The surface this nanobody covers on the PqqD family protein from Paenibacillus darwinianus is largely helical. Alanines form a shallow nonpolar patch beside a glutamate, and neighbouring loops add an aspartate, a leucine and prolines.

Target sequence: MQAKYVLNIGPASYKMNRKMIDKERQQMSSLSLLSIPAKAAAVRSQSMPPDMILLNLNSGYYYSTNPVGAAVWACCDGLQSVRAIISEVAAAFGVPAEEVQGDILDFLTDMAGEGLLRV

Starting nanobody: QVQLVETGGGSVQAGDSLTLSCAASERIPRTFRLGWYRQVPGKEREPVAALSVFTGRTNYADSVEGRFTISRDNAKNTMYLRMSSLKPEDTAVYYCAAPVLDEYGILYSYWGQGTQVTVSS

Predicted complex (target, then binder):
């Protein structure tokens, strides 16, 4: 199982594609395994099974993520490193950490680029 | 239908201890990363302590490290925050949170309504 990427499924007035996200990620520097991410204050989350919806109140964009992404989000509490988040999520889904490390790191970097996290 | 209820708050003097409890209304089958948060009016809710169920790791905010201890009792569906050496700056409403993975892997996040802790100098 791998983390699902954050998708822009927001209002018709705004849509972000993969290339745009990649540019913002380059400008903001990549997250590292030592980074300690926290949820940004203006983000609301709501379970809409099987997905979770994230709304950025500052931008007005919303995103959906699968259960793995929701677990990653739940671990972003500003108290643990990215390495620890990867270990916790991997353990929760019963997979080796090395199998999901890249996907989780990319997911966290995308969320930071969307203003969903404080690092 | 899980409900979380915080208890154990109150008014105490600086240097005192309190233990907060967070009881679930029914068994929570796959708890994930249990947490305590606090909020002072006009400020953002801030993390205080967390317990990672699957790895056993605990983490604390720098401001409470060495003074607070998070723990849980699965038999009672309850988690705790033992607070010692309390300071006036610990005054806040304390909330517990329990993200839960159900049998299908879907995440639900539960929050309590909060309990007031007031520490007088």
């Amino acid at each position: 199982m791998q983390a699902k990427y954050v998708l822009n499924i927001g209002p018709a007035s705004y849509k972000m594609n993969r290339k745009m996200i990649d540019k913002e990620r380059q400008q903001m520097s990549s997250l590292s395994l030592l980074s300690i991410p926290a949820k940004a204050a203006a983000v609301r989350s709501q379970s809409m099974p099987p997905d979770m919806i994230l709304l950025n109140l500052n931008s007005g964009y919303y995103y959906s993520t699968n259960p793995v992404g929701a677990a990653v989000w739940a671990c972003c509490d500003g108290l643990q490193s990215v390495r620890a988040i990867i270990s916790e999520v991997a353990a929760a889904f019963g997979v080796p950490a090395e199998e999901v490390q890249g996907d989780i790191l990319d997911f966290l970097t995308d969320m930071a680029g969307e203003g969903l996290l404080r690092v | 239908q899980v409900q979380l209820v915080e208890t154990g708050g109150g008014s105490v003097q600086a240097g005192d201890s309190l233990t907060l409890s967070c009881a679930a209304s029914e068994r929570i089958p796959r708890t994930f990363r249990l947490g305590w948060y606090r909020q002072v009016p006009g400020k953002e809710r801030e993390p205080v302590a967390a317990l990672s169920v699957f790895t056993g790791r605990t983490n604390y905010a720098d401001s409470v490290e060495g003074r607070f201890t998070i723990s849980r009792d699965n038999a009672k569906n309850t988690m705790y925050l033992r607070m010692s050496s309390l300071k006036p700056e610990d005054t806040a409403v304390y909330y517990c949170a329990a993200p839960v993975l159900d049998e299908y892997g879907i995440l639900y996040s539960y929050w309590g309504q909060g309990t007031q802790v007031t520490v007088s100098s």

Numbering runs sequentially along each chain rather than by an antibody scheme. All structures and outcomes are computed, and none has been confirmed by experiment.

At the start, binder F32 in CDR1 lies against the target helices, and its neighbour R33 forms a salt bridge with target D77. CDR2 covers target L79, E88, A91 and A92, while CDR3 reaches target P49, P50, A70 and A71.

## Round 1

Problem: What's the verdict on T55V?

Solution: Favourable: predicted binding improves, and the edit is kept. In CDR2, threonine hydrogen-bonds to target E88, whereas valine only grazes target S87, E88 and A91. Binder L101 also gains contact with target A92. A nonpolar group of similar size may let the loops settle better, though the contacts do not fully explain the gain.

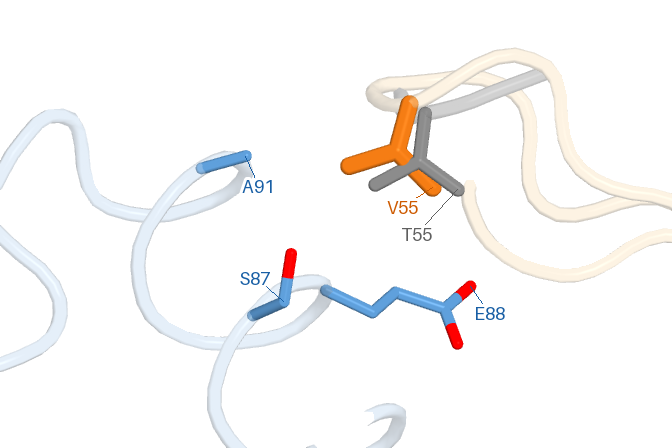
T55V beside target S87, E88 and A91, with the old side chain gray, the new one orange and target residues blue. In every panel, a dashed line is a polar contact in that particular model; some don't hold up in repeat predictions, and the text doesn't count them.

## Round 2

Problem: Would you expect R30L/F32L/A50S/F54A to destabilise the complex?

Solution: Yes, the modelled complex is likely destabilised. Binder L30 loses arginine's hydrogen bond to the target A92 backbone. Of the residues the two phenylalanines cover, L32 keeps only target A71 and A54 only target A91. Binder S50 adds a hydrogen bond to target D77, but thinner helix coverage plausibly outweighs it.

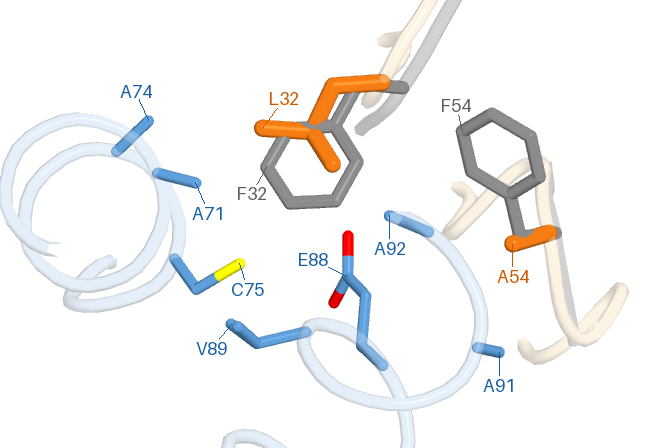
F32L and F54A with target A71, C75, E88, A91 and A92.

## Round 3

Problem: Is L101I an upgrade over the best design so far?

Solution: No, it's predicted to be a sideways move, so leucine stays. This CDR3 residue keeps target F93 and lets go of target A92, suggesting that the latter contact matters little here.

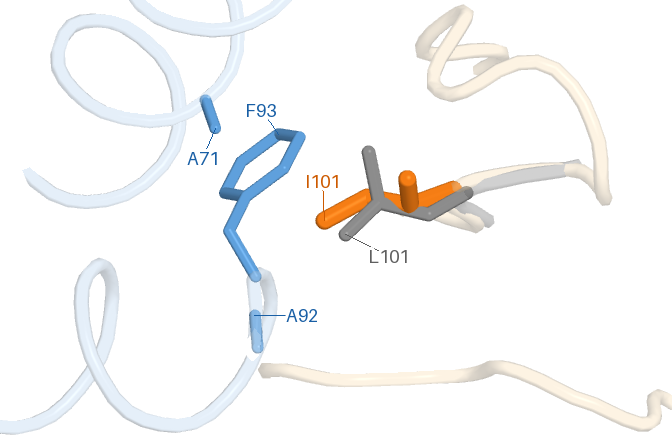
L101I near target A71, A92 and F93.

## Round 4

Problem: How does predicted binding shift, if at all, with R33S/S52T/L107F/Y108H?

Solution: It shifts downward in the model. Binder S33 replaces salt bridges to target D77 and E88 with a hydrogen bond to D77. Binder T52 loses serine's hydrogen bond to target E88, and H108 leaves target P49, although F107 touches more of the target than leucine does. Lost charge pairing is a plausible cause, but no edit is isolated.

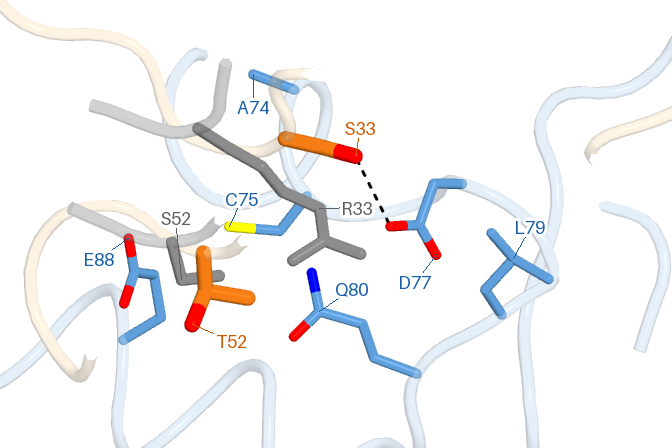
R33S and S52T with target C75, D77, Q80 and E88.

## Round 5

Problem: Is the nanobody expected to bind worse after S52E than the best design so far?

Solution: Yes, it is predicted to bind far worse. The small CDR2 serine hydrogen-bonds to target E88, while glutamate puts a longer, negative side chain against that same acid. Crowding and repulsion probably both contribute, and binder R30 also loses its bond to target A92.

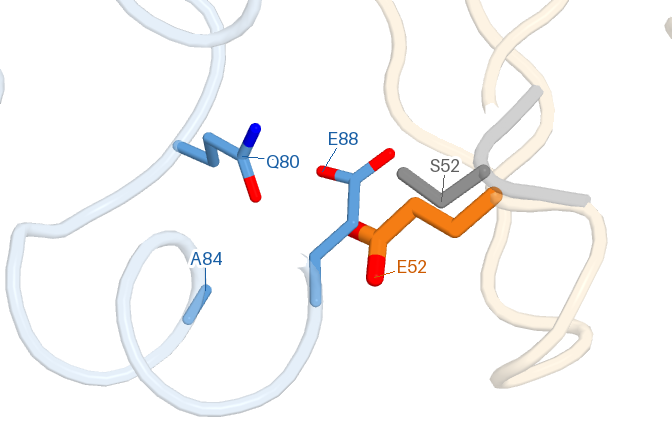
S52E beside target Q80, A84 and E88.

## Round 6

Problem: Is predicted binding lost with F32Q?

Solution: Yes, computed binding declines sharply. The CDR1 ring spans target A71, A74, C75, E88 and A92, but glutamine retains only A71 and E88. A broad hydrophobic ring seems to suit this floor of small side chains much better than a flexible polar amide.

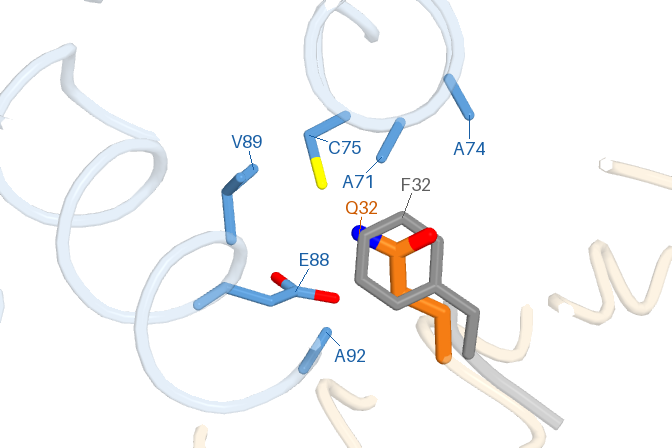
F32Q among target A71, A74, C75, E88, V89 and A92.

## Round 7

Problem: What's the verdict on R33W?

Solution: Strongly unfavourable, with much weaker predicted binding. Binder R33 pairs with target D77 and E88 and rests against C75 and Q80. With tryptophan, the nanobody cannot be placed reliably, so its new contacts are unknown. A rigid, uncharged ring presumably cannot replace a positive side chain between two acids.

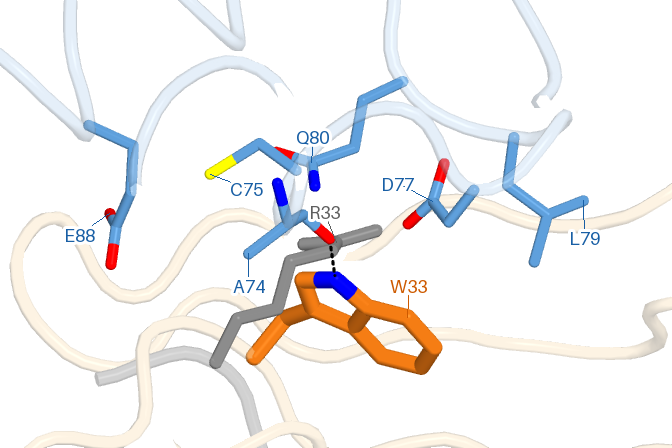
R33W with target C75, D77, Q80 and E88.

## Round 8

Problem: Would you expect R57L to destabilise the complex?

Solution: No, the modelled complex is likely stabilised, and R57L joins T55V. In CDR2, arginine rests on target A84, which leucine merely brushes. Binder V53 and F54 gain backbone hydrogen bonds to target E88, while binder R33 loses its salt bridge there. The benefit may come from this rearrangement more than from leucine's own contact.

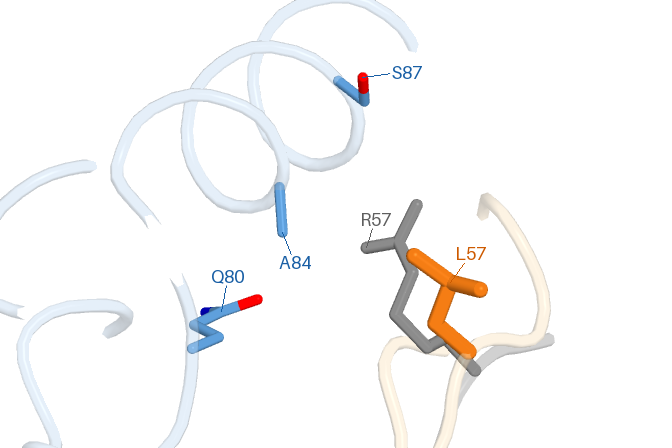
R57L near target Q80, A84 and S87.

## Round 9

Problem: Is P99R an upgrade over the best design so far?

Solution: No, it's a predicted downgrade. The CDR3 proline lightly touches target A74, whereas arginine comes close to the positive target K39. Repulsion, or the loss of proline's restraint on the loop, could explain the decline.

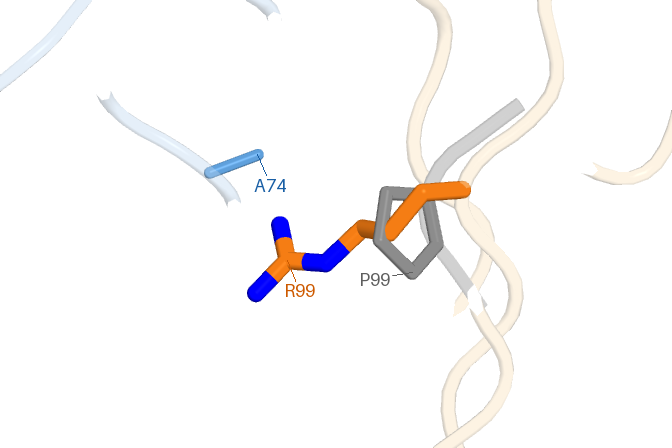
P99R beside target A74.

## Round 10

Problem: How does predicted binding shift, if at all, with R33L/V53P/P99G/L101R?

Solution: The prediction shifts steeply downward, with no dependable placement of the nanobody. Binder L33 lacks the charge that pairs with target D77, and P53 has no backbone NH at a position that previously bonds to target E88. In CDR3, G99 removes the side chain near target A74, and R101 replaces a nonpolar partner of target F93. Any of these could contribute.

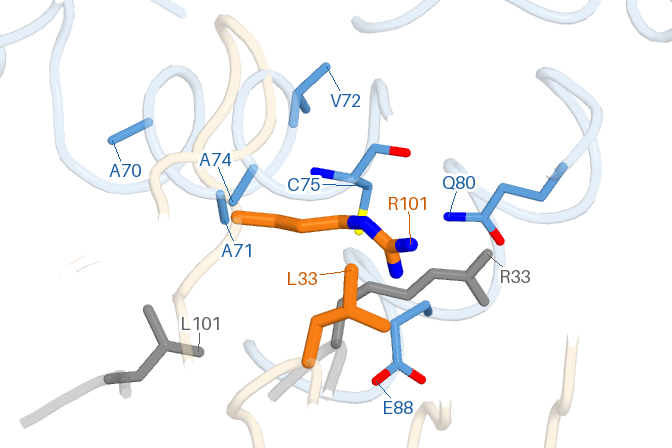
L101R and R33L, laid onto the earlier design's pose, with target A71, A74, C75, Q80 and E88.

## Round 11

Problem: Is the nanobody expected to bind worse after L101F than the best design so far?

Solution: No, it is predicted to bind about the same, and the edit is not kept. The ring retains target F93 and adds A92. Together with L101I, this suggests that the position accepts various hydrophobic shapes without rewarding extra contact.

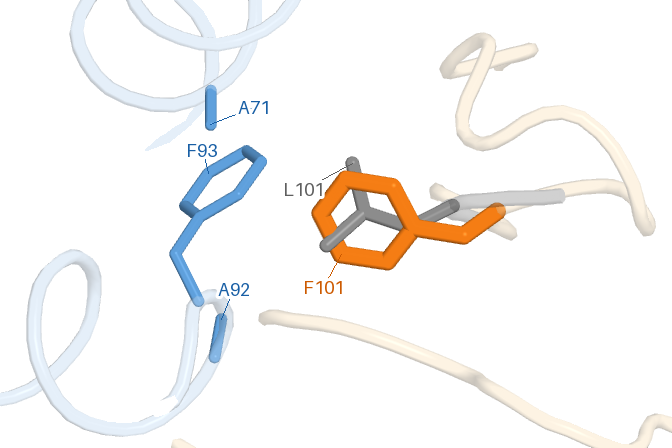
L101F near target A71, A92 and F93.

## Round 12

Problem: Is predicted binding lost with Y104D?

Solution: No, it's preserved in the model, though the edit is not adopted in this round. Neither residue at this CDR3 position touches the target consistently, which may explain the tolerance. Binder Y108 slips off target P49 at no evident cost.

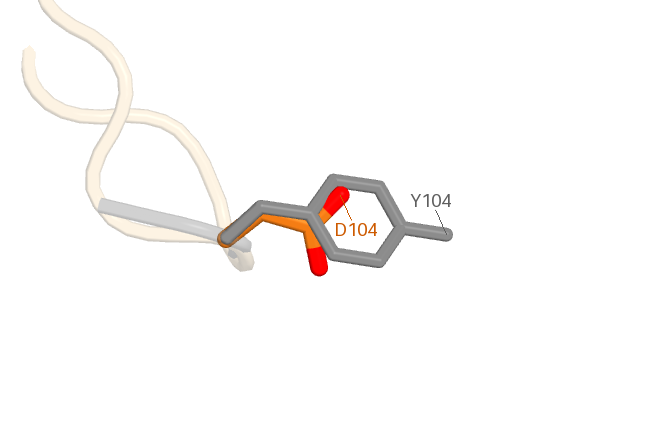
Y104D, with no target residue close enough to be drawn.

## Round 13

Problem: What's the verdict on F54S?

Solution: Unfavourable, with weaker predicted binding. The CDR2 phenylalanine covers target E88, A91 and A92, while serine touches only A91. The backbone hydrogen bonds from binder positions 53 and 54 to target E88 also disappear. Serine is probably too small and polar to cover this alanine surface.

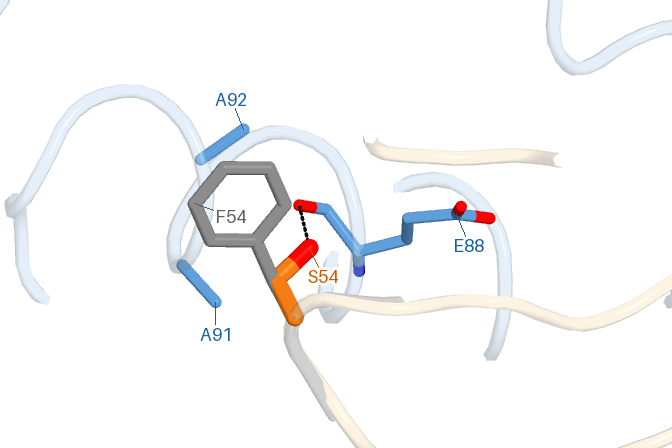
F54S beside target E88, A91 and A92.

## Round 14

Problem: Would you expect F54L/N59Q/L101F/L107P to destabilise the complex?

Solution: Yes, the modelled complex is likely destabilised, and severely. Binder L54 loses target E88, and Q59 loses asparagine's hydrogen bond to the target L79 backbone. In CDR3, F101 and P107 both gain target A71 as binder F32 loses it, so they may be displacing a more useful contact. The edits' separate shares are unresolved.

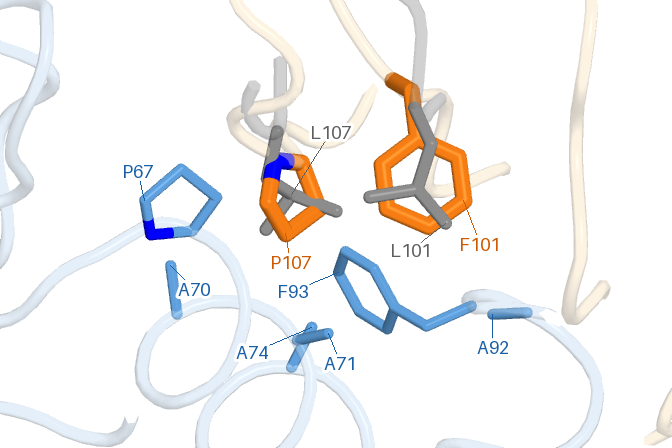
L107P and L101F with target A70, A71, A74, A92 and F93.

## Round 15

Problem: Is R33Y/S52R/N59K/I106F an upgrade over the best design so far?

Solution: No, it's a large predicted downgrade, and no trustworthy binding arrangement emerges. The original residues supply the salt bridge to target D77, contact with E88, the hydrogen bond to L79 and contact with P49 and P50. Removing binder R33 and enlarging S52 echo earlier setbacks, but neither can be singled out.

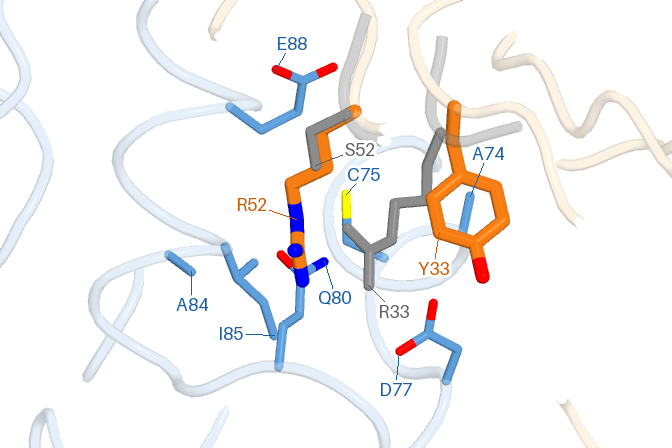
R33Y and S52R, laid onto the earlier design's pose, with target C75, D77, Q80, A84 and E88.

## Round 16

Problem: How does predicted binding shift, if at all, with S52Q?

Solution: It shifts far downward in the model. Glutamine still touches target E88 and adds a hydrogen bond to target Q80, but binder R30, F32 and R33 lose contacts with target A92, V89 and Q80, respectively. Since neutral glutamine is damaging like glutamate, size is probably a problem here even without charge.

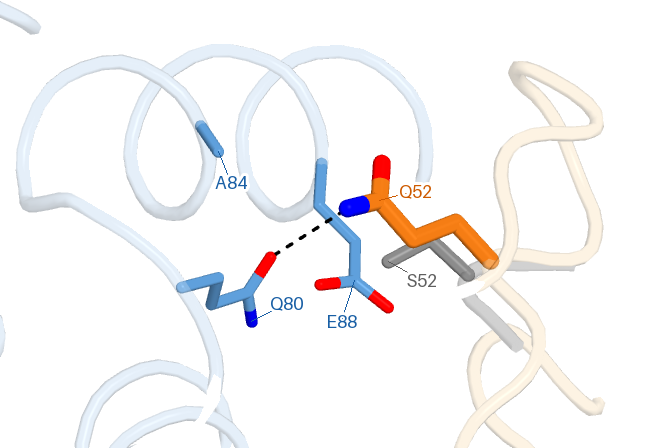
S52Q beside target Q80, A84 and E88.

## Round 17

Problem: Is the nanobody expected to bind worse after F54L than the best design so far?

Solution: Yes, it is predicted to bind worse. Leucine keeps target A91 and A92 but loses both the contact and the backbone hydrogen bond with E88. Binder F32 also withdraws from target V89 and A92. Hydrophobicity alone seems insufficient, pointing to a role for the ring's size and shape.

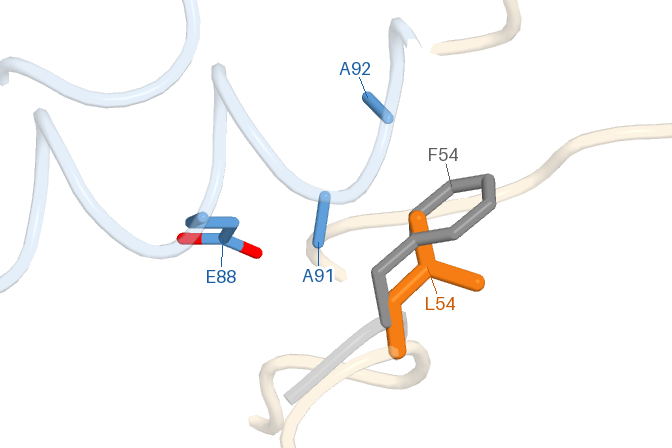
F54L beside target E88, A91 and A92.

## Round 18

Problem: Is predicted binding lost with T31P/L57R/V100G/Y104D?

Solution: No, predicted binding improves, and all four edits are kept. Where leucine only skims target A84, the restored R57 lies against it and hydrogen-bonds to its backbone and to target S87. Binder R33 and E44 gain salt bridges to target E88 and R118, respectively. Binder positions 31, 100 and 104 make no lasting contact before or after, though proline and glycine may reshape their loops. Since leucine is preferred in round 8, arginine's value may depend on these companions.

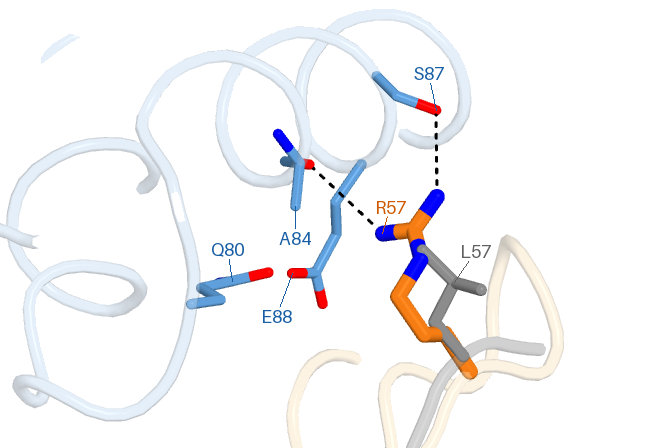
L57R with target Q80, A84, S87 and E88.

## Round 19

Problem: What's the verdict on A50S/V55S/R57Y/G105Y?

Solution: Strongly unfavourable, with much weaker predicted binding. Binder S55 leaves target E88, and Y57 gives up the hydrogen bonds to target A84 and S87. Binder S50 bonds to target D77 and Y105 settles against target F93, but these gains apparently cannot offset a loosened CDR2.

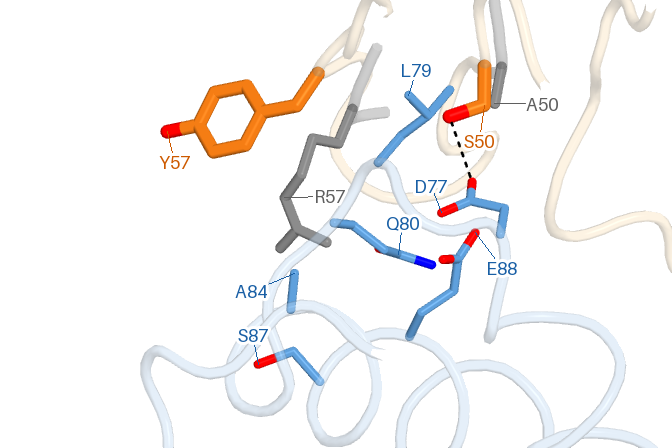
R57Y and A50S with target D77, L79, A84, S87 and E88.

## The best design and its lessons

The best design comes from round 18 and is predicted to bind far better than the start. It carries T31P/T55V/V100G/Y104D, with position 57 back to arginine.

Final sequence: QVQLVETGGGSVQAGDSLTLSCAASERIPRPFRLGWYRQVPGKEREPVAALSVFVGRTNYADSVEGRFTISRDNAKNTMYLRMSSLKPEDTAVYYCAAPGLDEDGILYSYWGQGTQVTVSS

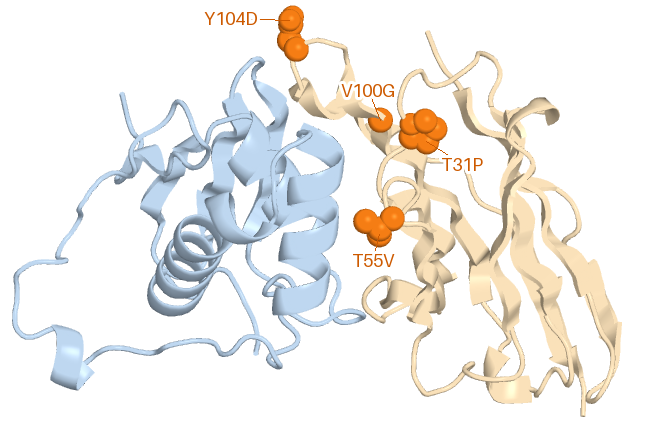
The whole final complex, with the target pale blue, the binder pale orange and side chains that differ from the start as orange spheres.

The predictions favour phenylalanines at binder positions 32 and 54 over the target's alanine-rich helices, arginine at 33 to meet target D77 and E88, and a small serine at 52 beside target E88. Valine is preferred to threonine at binder position 55, while the choice at 57 appears to depend on context. Binder R30 and N59 add hydrogen bonds to the target backbone, though neither is tested alone, and binder positions 101 and 104 tolerate the single edits tried.

In the binder, the predictions argue against shrinking either central ring or making it polar, removing the charge at 33, lengthening the side chain at 52, and placing arginine at 99 near target K39. Extra contacts elsewhere are not expected to make up for disturbing this core.